# Mutating a nanobody against a TlpA family disulfide reductase

The target is a TlpA family protein disulfide reductase from Bacteroidota, possibly a single domain of the full protein. The binder is a 115-residue nanobody, numbered sequentially along its chain. Every structure and binding effect described here, however reasonable it looks, is computed rather than measured.

Target sequence: MAYLFQAEDKFGNNFNLERFIGKVVFFDTWATWCGPCINHRPKVLKFAEKYRNNDEVEILLISVDSSKDKWLSFLDKENQEFGKNLFIENGMRTEFGDNYNIKSIPRYILIGKDGKIINSNINEPSLAVENEIENALREK

Starting nanobody: QVQLQESGGGLVQPGGSLRLSCAASGSTSSILGMGWYRQPPGKQREWVATIFMGGNTFYADSVKGRFAISRDNAKNTVYLQMNDLKPEDTAVYYCNAGTDDDESWGQGTQVTVSS

In silico complex, binder last:
């Protein structure tokens, strides 16, 4: 079973990964200070947009910034609402980072409908990743 | 809390090489990753390369295969080996670190690629 982490959205609502059991979950671990994360982000947002109306898939965009204000400011400038933006304060230094062994970012992880990790270090969004999601959707 | 000092910039001919250094001091245990950005004349700062404490490296497409980022943990120093330099690599190169207390920046070092 994947570690059931807590995170908050930009409105201050708390989320636990447990609530997405039954869905295929793809999550992107990133930060506003992370050059390669920002470089990949247009592709990740386009990917999230593709799945915006699929109730069986959750695309989580998890910031591990140390500053909630910097994260919120970044989202305001970005002016996009695709995917579920979540925040884990300094998340690489927390149980979240420890349990997923997150030593670098960006980090992409795919979790099946049964709450088990399918791929703990999946590639950035691509046709191959879309195929993995489709395969995961067909699993019991 | 983290201070960064770049060095190793200079004038080099096209096709040449330079090695930039970035020494970190202060709260160096708070560093999550370090990287290089550059600001070409009259242009916005752009990301070049990043290395994380675990050793994973990332490169912008424009430098991939020509530049190599590495780290000496004992010296808290990150290097950027720049090979096959081109006039478009001319820029002020800035070191950056992601830390527990937000990011830190160095003052920059000038790299000029010219005949």
């Amino acid at each position: 079973m994947a570690y059931l982490f807590q995170a908050e959205d930009k409105f201050g609502n708390n989320f636990n990964l447990e609530r997405f059991i039954g869905k295929v979950v793809f999550f992107d671990t990133w930060a506003t200070w992370c050059g390669p994360c920002i470089n990949h982000r247009p592709k990740v947002l386009k990917f999230a947009e593709k799945y915006r109306n699929n109730d069986e898939v959750e695309i989580l965009l998890i910031s591990v910034d140390s500053s909630k204000d910097k994260w919120l400011s970044f989202l305001d400038k970005e002016n996009q609402e695709f995917g579920k933006n979540l925040f884990i304060e300094n998340g690489m230094r927390t149980e979240f980072g420890d349990n997923y062994n997150i030593k670098s970012i960006p980090r992409y992880i795919l979790i099946g409908k049964d709450g088990k990790i399918i791929n703990s270090n999946i590639n950035e969004p691509s046709l191959a990743v879309e195929n993995e999601i489709e395969n995961a959707l067909r699993e019991k | 809390q983290v201070q960064l000092q770049e060095s190793g910039g200079g004038l080099v001919q096209p096709g040449g090489s330079l090695r930039l250094s970035c020494a970190a001091s202060g709260s160096t245990s708070s560093i999550l990753g370090m990287g290089w950005y550059r600001q070409p004349p009259g242009k916005q700062r752009e990301w070049v390369a990043t290395i994380f404490m675990g050793g994973n490296t990332f490169y912008a497409d424009s430098v991939k295969g020509r530049f190599a980022i590495s780290r000496d943990n004992a010296k808290n120093t990150v290097y950027l080996q720049m090979n096959d330099l081109k006039p478009e690599d001319t820029a002020v190169y800035y070191c950056n670190a992601g830390t527990d207390d937000d990011e830190s920046w160095g003052q920059g070092t000038q790299v000029t690629v010219s005949s």

The site on the target includes a nonpolar patch around W33, G35 and P36, the neighboring loop of S104, I105 and P106, and polar residues such as S66, K70, N90 and R93. The starting nanobody meets it with framework residue W47 and its three binding loops, CDR1, CDR2 and CDR3. All mutations are in the nanobody, and each candidate is made from, and compared with, the best design so far.

## 1. F58K+G98F

F58K+G98F comes out far behind the starting design in the prediction. In CDR2, F58 lies against target P36 and P106, a natural pairing of aromatic and proline rings that a charged lysine would suit poorly. G98 in CDR3 only grazes target W33. The candidate has no reliable pose, so neither mutation can be singled out.

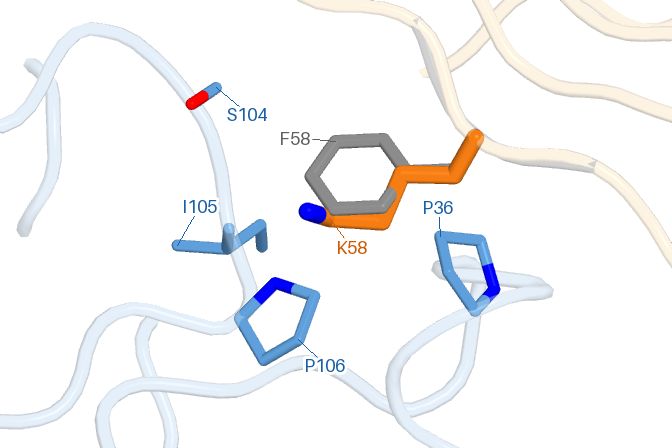
F58K, laid onto the earlier pose near target P36, S104, I105 and P106, with the old side chain gray, the new one orange and target residues blue. Dashes in these pictures mark polar contacts in a single prediction; the text follows the consensus of the predictions, so the two can differ.

## 2. S30Y+D101E

With S30Y+D101E, the modelled interaction gets much weaker. S30 in CDR1 hydrogen-bonds to target R93 through its backbone, while D101 in CDR3 brushes target S66. Both replacements are larger and might disturb their loops, but the model finds no convincing placement from which to judge.

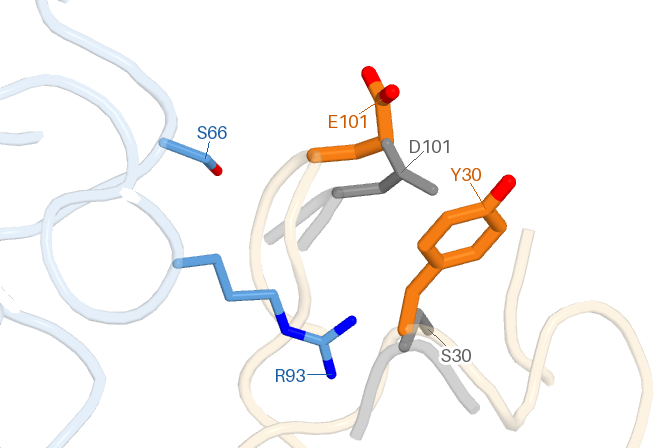
S30Y and D101E with target S66 and R93.

## 3. N96G+G98Y

The CDR3 pair N96G+G98Y also falls far behind in the prediction. Both original residues sit at the margin of target W33, and the candidate's pose is uncertain. Such slight contacts do not explain the loss; moving a flexible glycine to another position may reshape the loop.

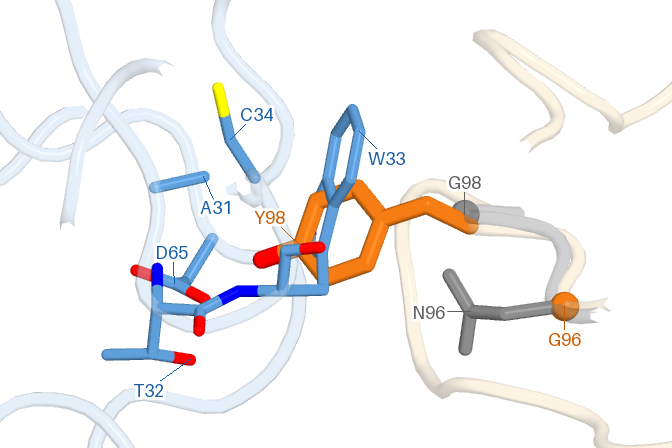
N96G and G98Y, laid onto the earlier pose near target W33, C34 and D65.

## 4. N56P+G98D

N56P+G98D weakens the modelled interaction. N56 in CDR2 normally rests on target S104 and hydrogen-bonds to it, which a proline side chain cannot do. The nanobody takes a different pose, with P56 skimming target K77 and E78, and D98 forming a salt bridge with target K43. A new charge pair evidently need not make up for leaving the original arrangement.

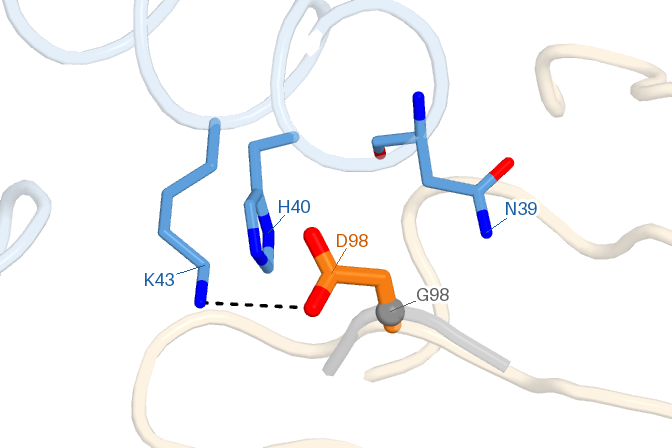
G98D near target N39, H40 and K43, with the old binder laid onto the new pose.

## 5. F52A+D100F

The prediction puts F52A+D100F far behind. F52 in CDR2 packs against target W33, S104 and I105. D100 in CDR3 forms a salt bridge with target R93, a hydrogen bond to N90 and a backbone bond to S66. Alanine removes the ring and phenylalanine removes the charge; either loss could be why no dependable pose emerges.

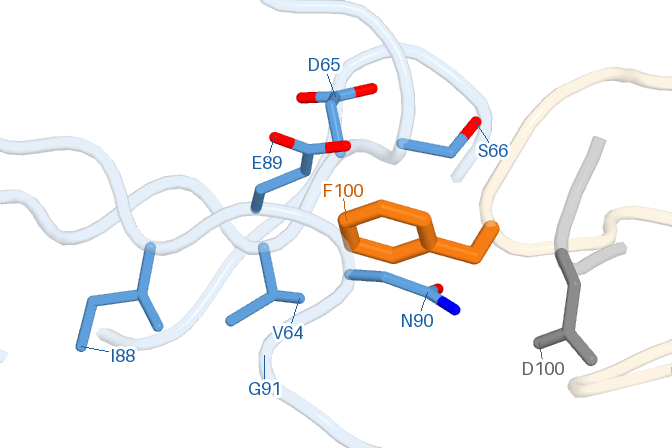
D100F, laid onto the earlier pose near target D65, S66 and N90.

## 6. S30Q+F52L

For S30Q+F52L, the modelled interaction is much weaker. Leucine keeps position 52 hydrophobic but lacks the flat face that phenylalanine offers target W33. Glutamine lengthens a residue that meets target R93 through its backbone. With the placement unresolved, the cost cannot be divided between them.

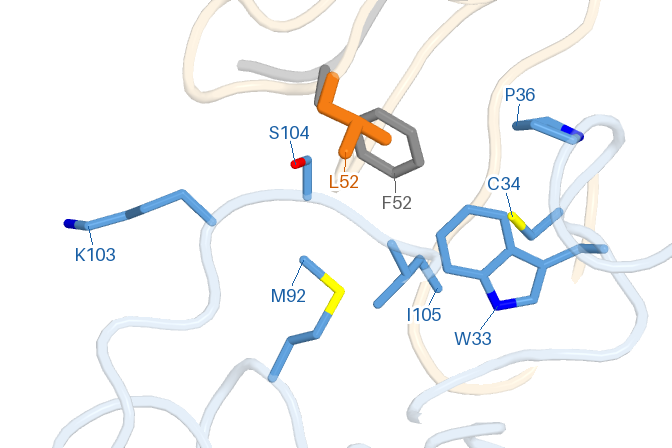
F52L, laid onto the earlier pose near target W33, S104 and I105.

## 7. N56D+F58Y

N56D+F58Y comes out ahead in the prediction. In CDR2, D56 retains the packing and hydrogen bond that asparagine makes with target S104. Y58 keeps a ring against target P36 and P106 and gains a hydrogen bond to S104, which its hydroxyl is well suited to provide.

Adding a polar group while preserving the packing is a plausible source of the gain, although the mutations are not tested separately. Both are carried forward in the best design so far.

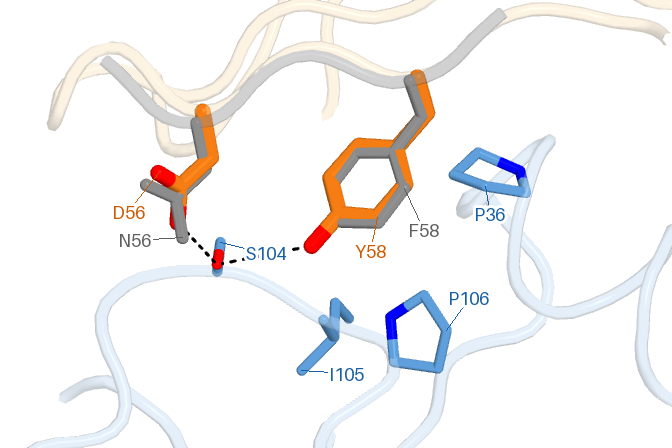
N56D and F58Y with target P36, S104, I105 and P106.

## 8. S30K+T50N

S30K+T50N makes the modelled interaction much weaker. K30 loses the backbone bond to target R93 and brings a positive charge near that arginine. In CDR2, N50 still lies on target P36, though it is more polar than threonine. Farther away, binder D100 now rests against target N90 without hydrogen-bonding to it, so the disturbance reaches beyond the mutated residues.

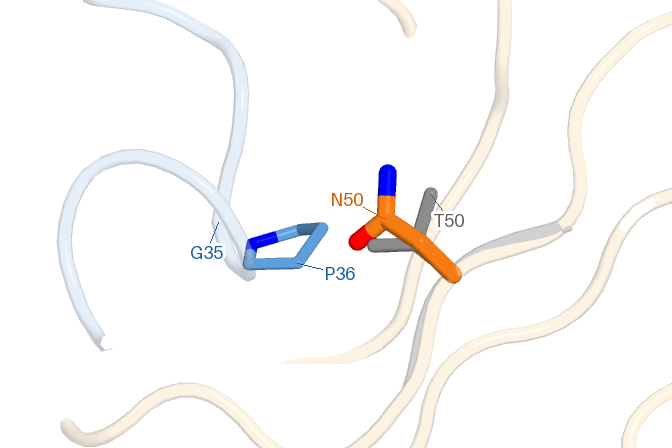
T50N with target G35 and P36.

## 9. S30W+F52Y

In the prediction, S30W+F52Y trails by a wide margin. W30 keeps the backbone bond to target R93 and adds packing there. Y52 gains a hydrogen bond to the backbone of target I105 but no longer packs on target W33. Binder S29 also loses its bond to R93, and binder D102 its packing on target K70. The new contacts seem to come at the expense of more useful ones.

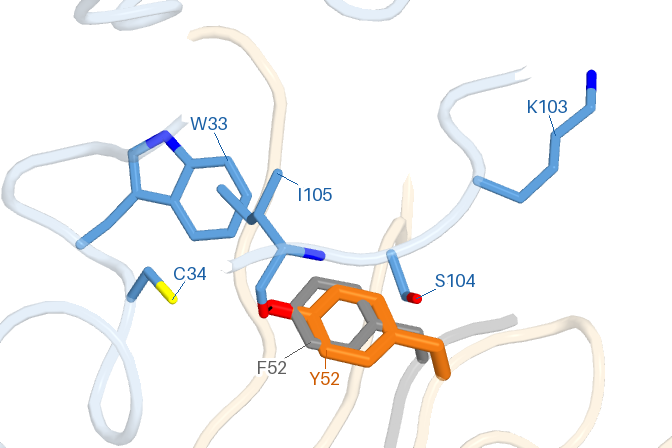
F52Y with target W33, S104 and I105.

## 10. D56Q+D102Y

The modelled interaction weakens sharply with D56Q+D102Y. D102 in CDR3 normally forms a salt bridge with target K70, which neutral tyrosine cannot do. The pose shifts: Q56 leaves target S104 for K77, and Y102 only grazes target K43. Hydrogen bonds from binder Y58 to target S104 and from binder D100 to target N90 also disappear. One or both aspartates may help hold the nanobody in register.

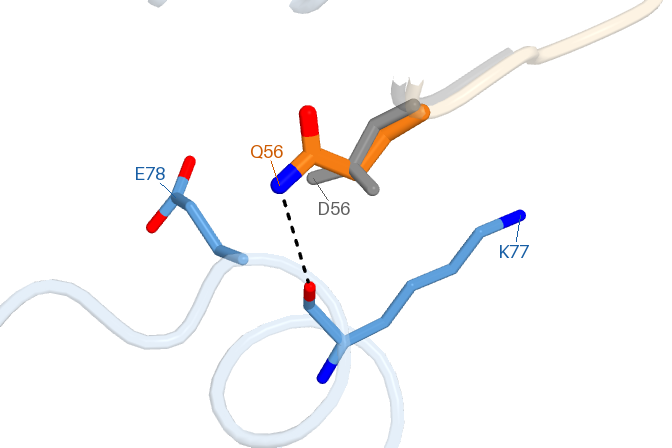
D56Q near target K77 and E78, with the old binder laid onto the new pose.

## 11. G98P+D101E

G98P+D101E lands far behind in the prediction. The original CDR3 residues make only glancing contact with target W33 and S66, respectively, which does little to explain why the candidate has no trustworthy pose. Proline restricts a backbone that glycine leaves free, but D101E, shared with candidate 2, is also a suspect.

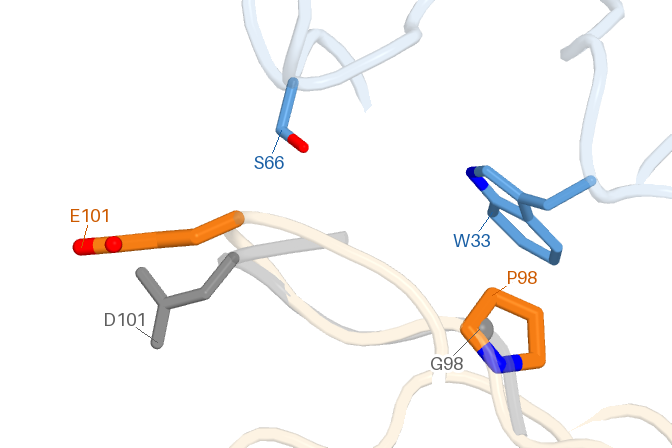
G98P and D101E, laid onto the earlier pose near target W33 and S66.

## 12. G33A+G54S

With G33A+G54S, the modelled interaction gets stronger. Neither glycine has a lasting contact with the target. Now binder A33 in CDR1 lightly touches target W33, S54 in CDR2 packs against target K103, and binder F52 extends its packing to target M92.

These small side chains may fill spare room or steady their loops without displacing their neighbors. Their separate contributions are unknown, and both join N56D+F58Y in the best design so far.

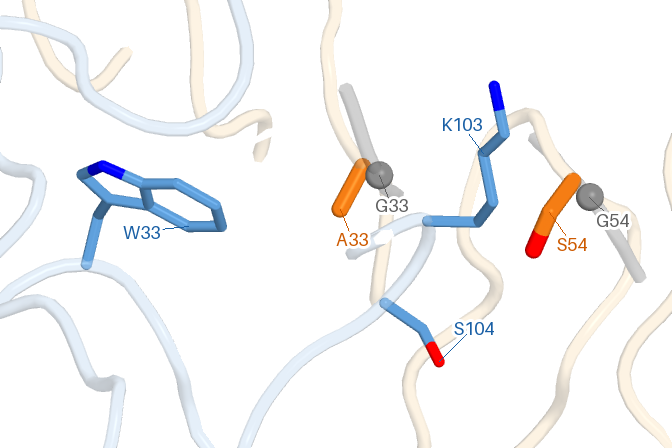
G33A and G54S with target W33, K103 and S104.

## 13. T99D+D102E

T99D+D102E comes out behind in the prediction. In CDR3, D99 gives up threonine's faint contact with target S66, and E102 keeps its negative charge but loses the salt bridge to target K70. Target R93 also loses a backbone bond from binder I31 and packing from binder D100. Charge alone appears insufficient: side-chain length or the loop's shape may matter too.

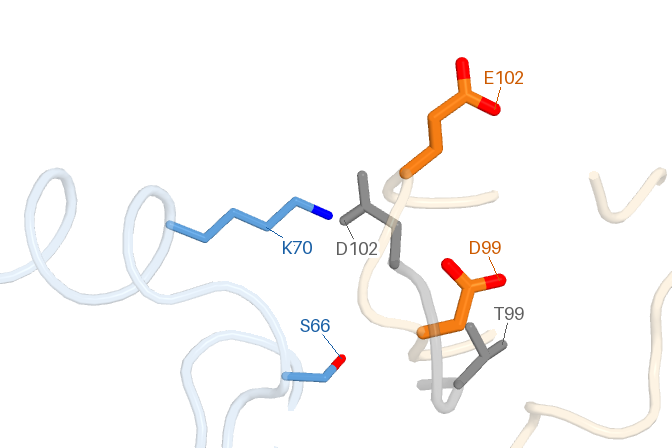
T99D and D102E with target S66 and K70.

## 14. D100G+E103Y

A much weaker modelled interaction follows from D100G+E103Y. In CDR3, G100 makes backbone bonds to target W33 and S66 but has no side chain to engage target N90 or R93. Y103 loses the packing that binder E103 makes on W33.

Other losses include the bond from binder I31 to R93, the bond from framework Y37 to the backbone of target G35, and the packing of binder D102 on target K70. The backbone bonds seem a poor trade for all this.

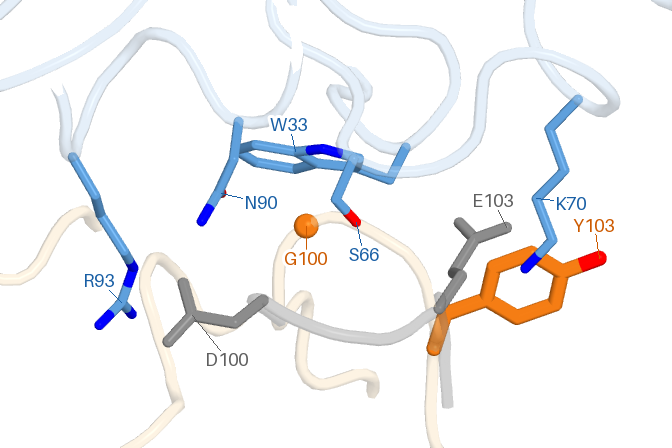
D100G and E103Y with target W33, S66, K70, N90 and R93.

## 15. S29D+D56N

S29D+D56N drops far behind in the prediction. In CDR1, D29 loses serine's backbone bond to target R93, even though the charges are complementary. The nanobody adopts another pose, with N56 away from target S104 and just reaching K77 and E78. Asparagine bonds to S104 in the starting design, which casts suspicion on S29D without isolating it.

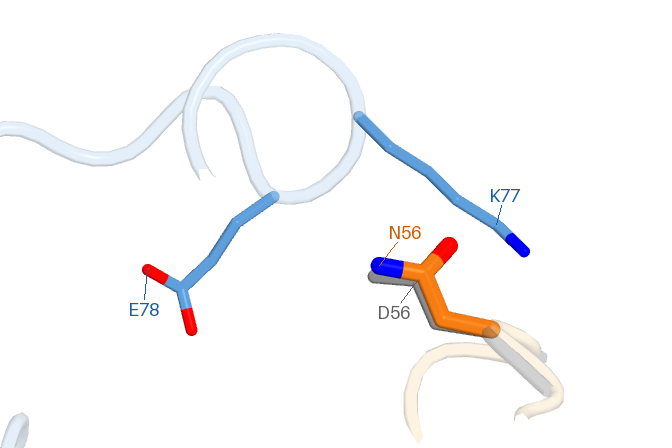
D56N near target K77 and E78, with the old binder laid onto the new pose.

## 16. S54W+E103L

S54W+E103L leaves the modelled interaction far weaker. Tryptophan is much bulkier than the serine lying against target K103, and leucine removes the charge from binder E103, which rests on target W33. Crowding or an altered CDR3 could be responsible, but the pose is too uncertain to tell.

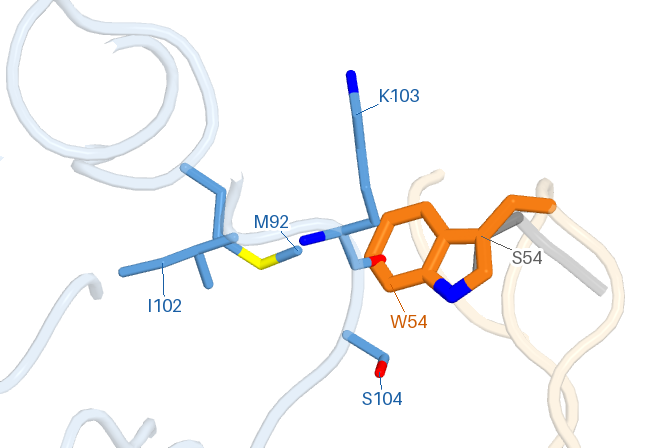
S54W, laid onto the earlier pose near target M92, K103 and S104.

## 17. F52W+E103Q

The prediction places F52W+E103Q behind. W52 preserves the packing on target W33, M92, S104 and I105 and adds a hydrogen bond to the I105 backbone, while Q103 still rests on W33. Elsewhere, binder S29 and I31 lose their bonds to target R93, and binder D100 its bond to target N90. The larger ring or the lost charge may nudge the other loops out of place.

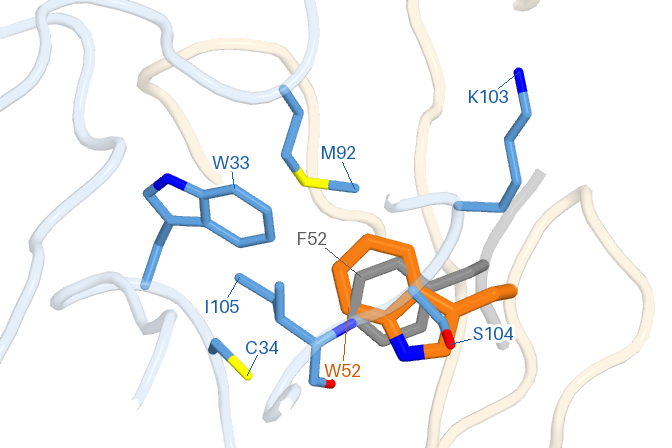
F52W with target W33, M92, S104 and I105.

## 18. S54E+G98F

With S54E+G98F, the modelled interaction gets much weaker. E54 packs on target K103 without forming a salt bridge, and F98 now packs on target W33. Meanwhile, binder S29 and I31 lose their backbone bonds to target R93, and binder Y37 its bond to target G35. The extra bulk may keep the nanobody from seating as closely.

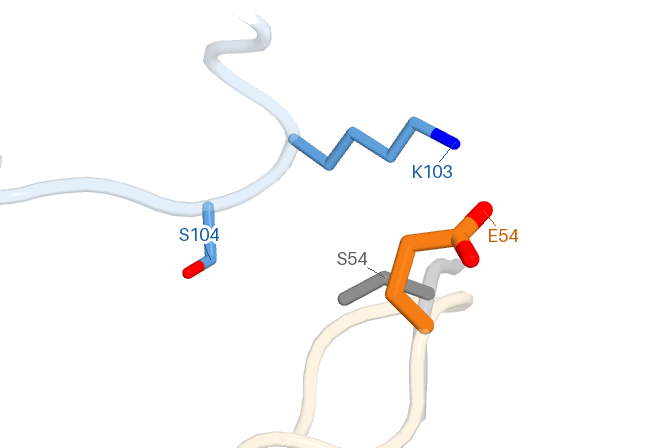
S54E with target K103 and S104.

## The resulting design

Candidate 12, carrying G33A+G54S+N56D+F58Y, is the overall best. It comes out far ahead of the starting design in the prediction, and its interface is modelled with confidence.

Final nanobody: QVQLQESGGGLVQPGGSLRLSCAASGSTSSILAMGWYRQPPGKQREWVATIFMSGDTYYADSVKGRFAISRDNAKNTVYLQMNDLKPEDTAVYYCNAGTDDDESWGQGTQVTVSS

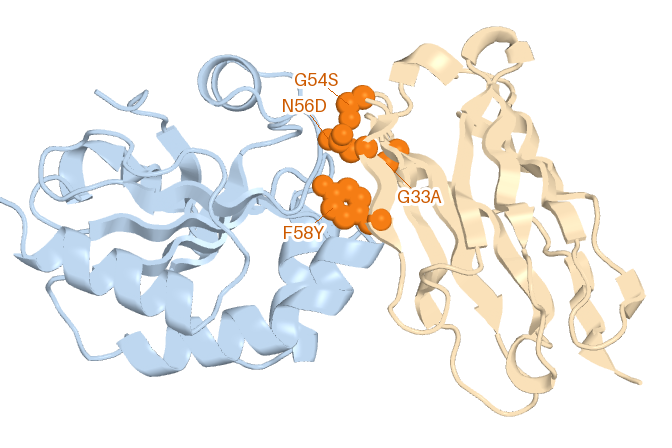
The whole final complex, with the target pale blue, the nanobody pale orange and the side chains that differ from the start as orange spheres.

## What this target wants from a binder

The predictions favor a binder that covers the nonpolar patch while keeping the polar contacts around it. Binder L32, F52 and E103 pack on target W33, and binder W47, T50 and Y58 cover target P36, with Y37 bonding to the neighboring G35 backbone. Phenylalanine is the preferred residue at binder position 52. Target S104 suits hydrogen-bonding partners, here D56 and the hydroxyl of Y58.

Target R93 is best served by the backbone of binder S29, S30 and I31 together with a short acidic side chain at D100, which also bonds to target N90. Another aspartate, binder D102, pairs with target K70. At binder positions 33 and 54, the predictions favor small additions, alanine and serine.

Because the mutations come in pairs, the cautions are inferences. The predictions argue against enlarging binder S30 or S54, replacing G98, removing or lengthening the CDR3 aspartates, and gaining a local contact at the cost of the hydrogen bonds to target R93 and N90.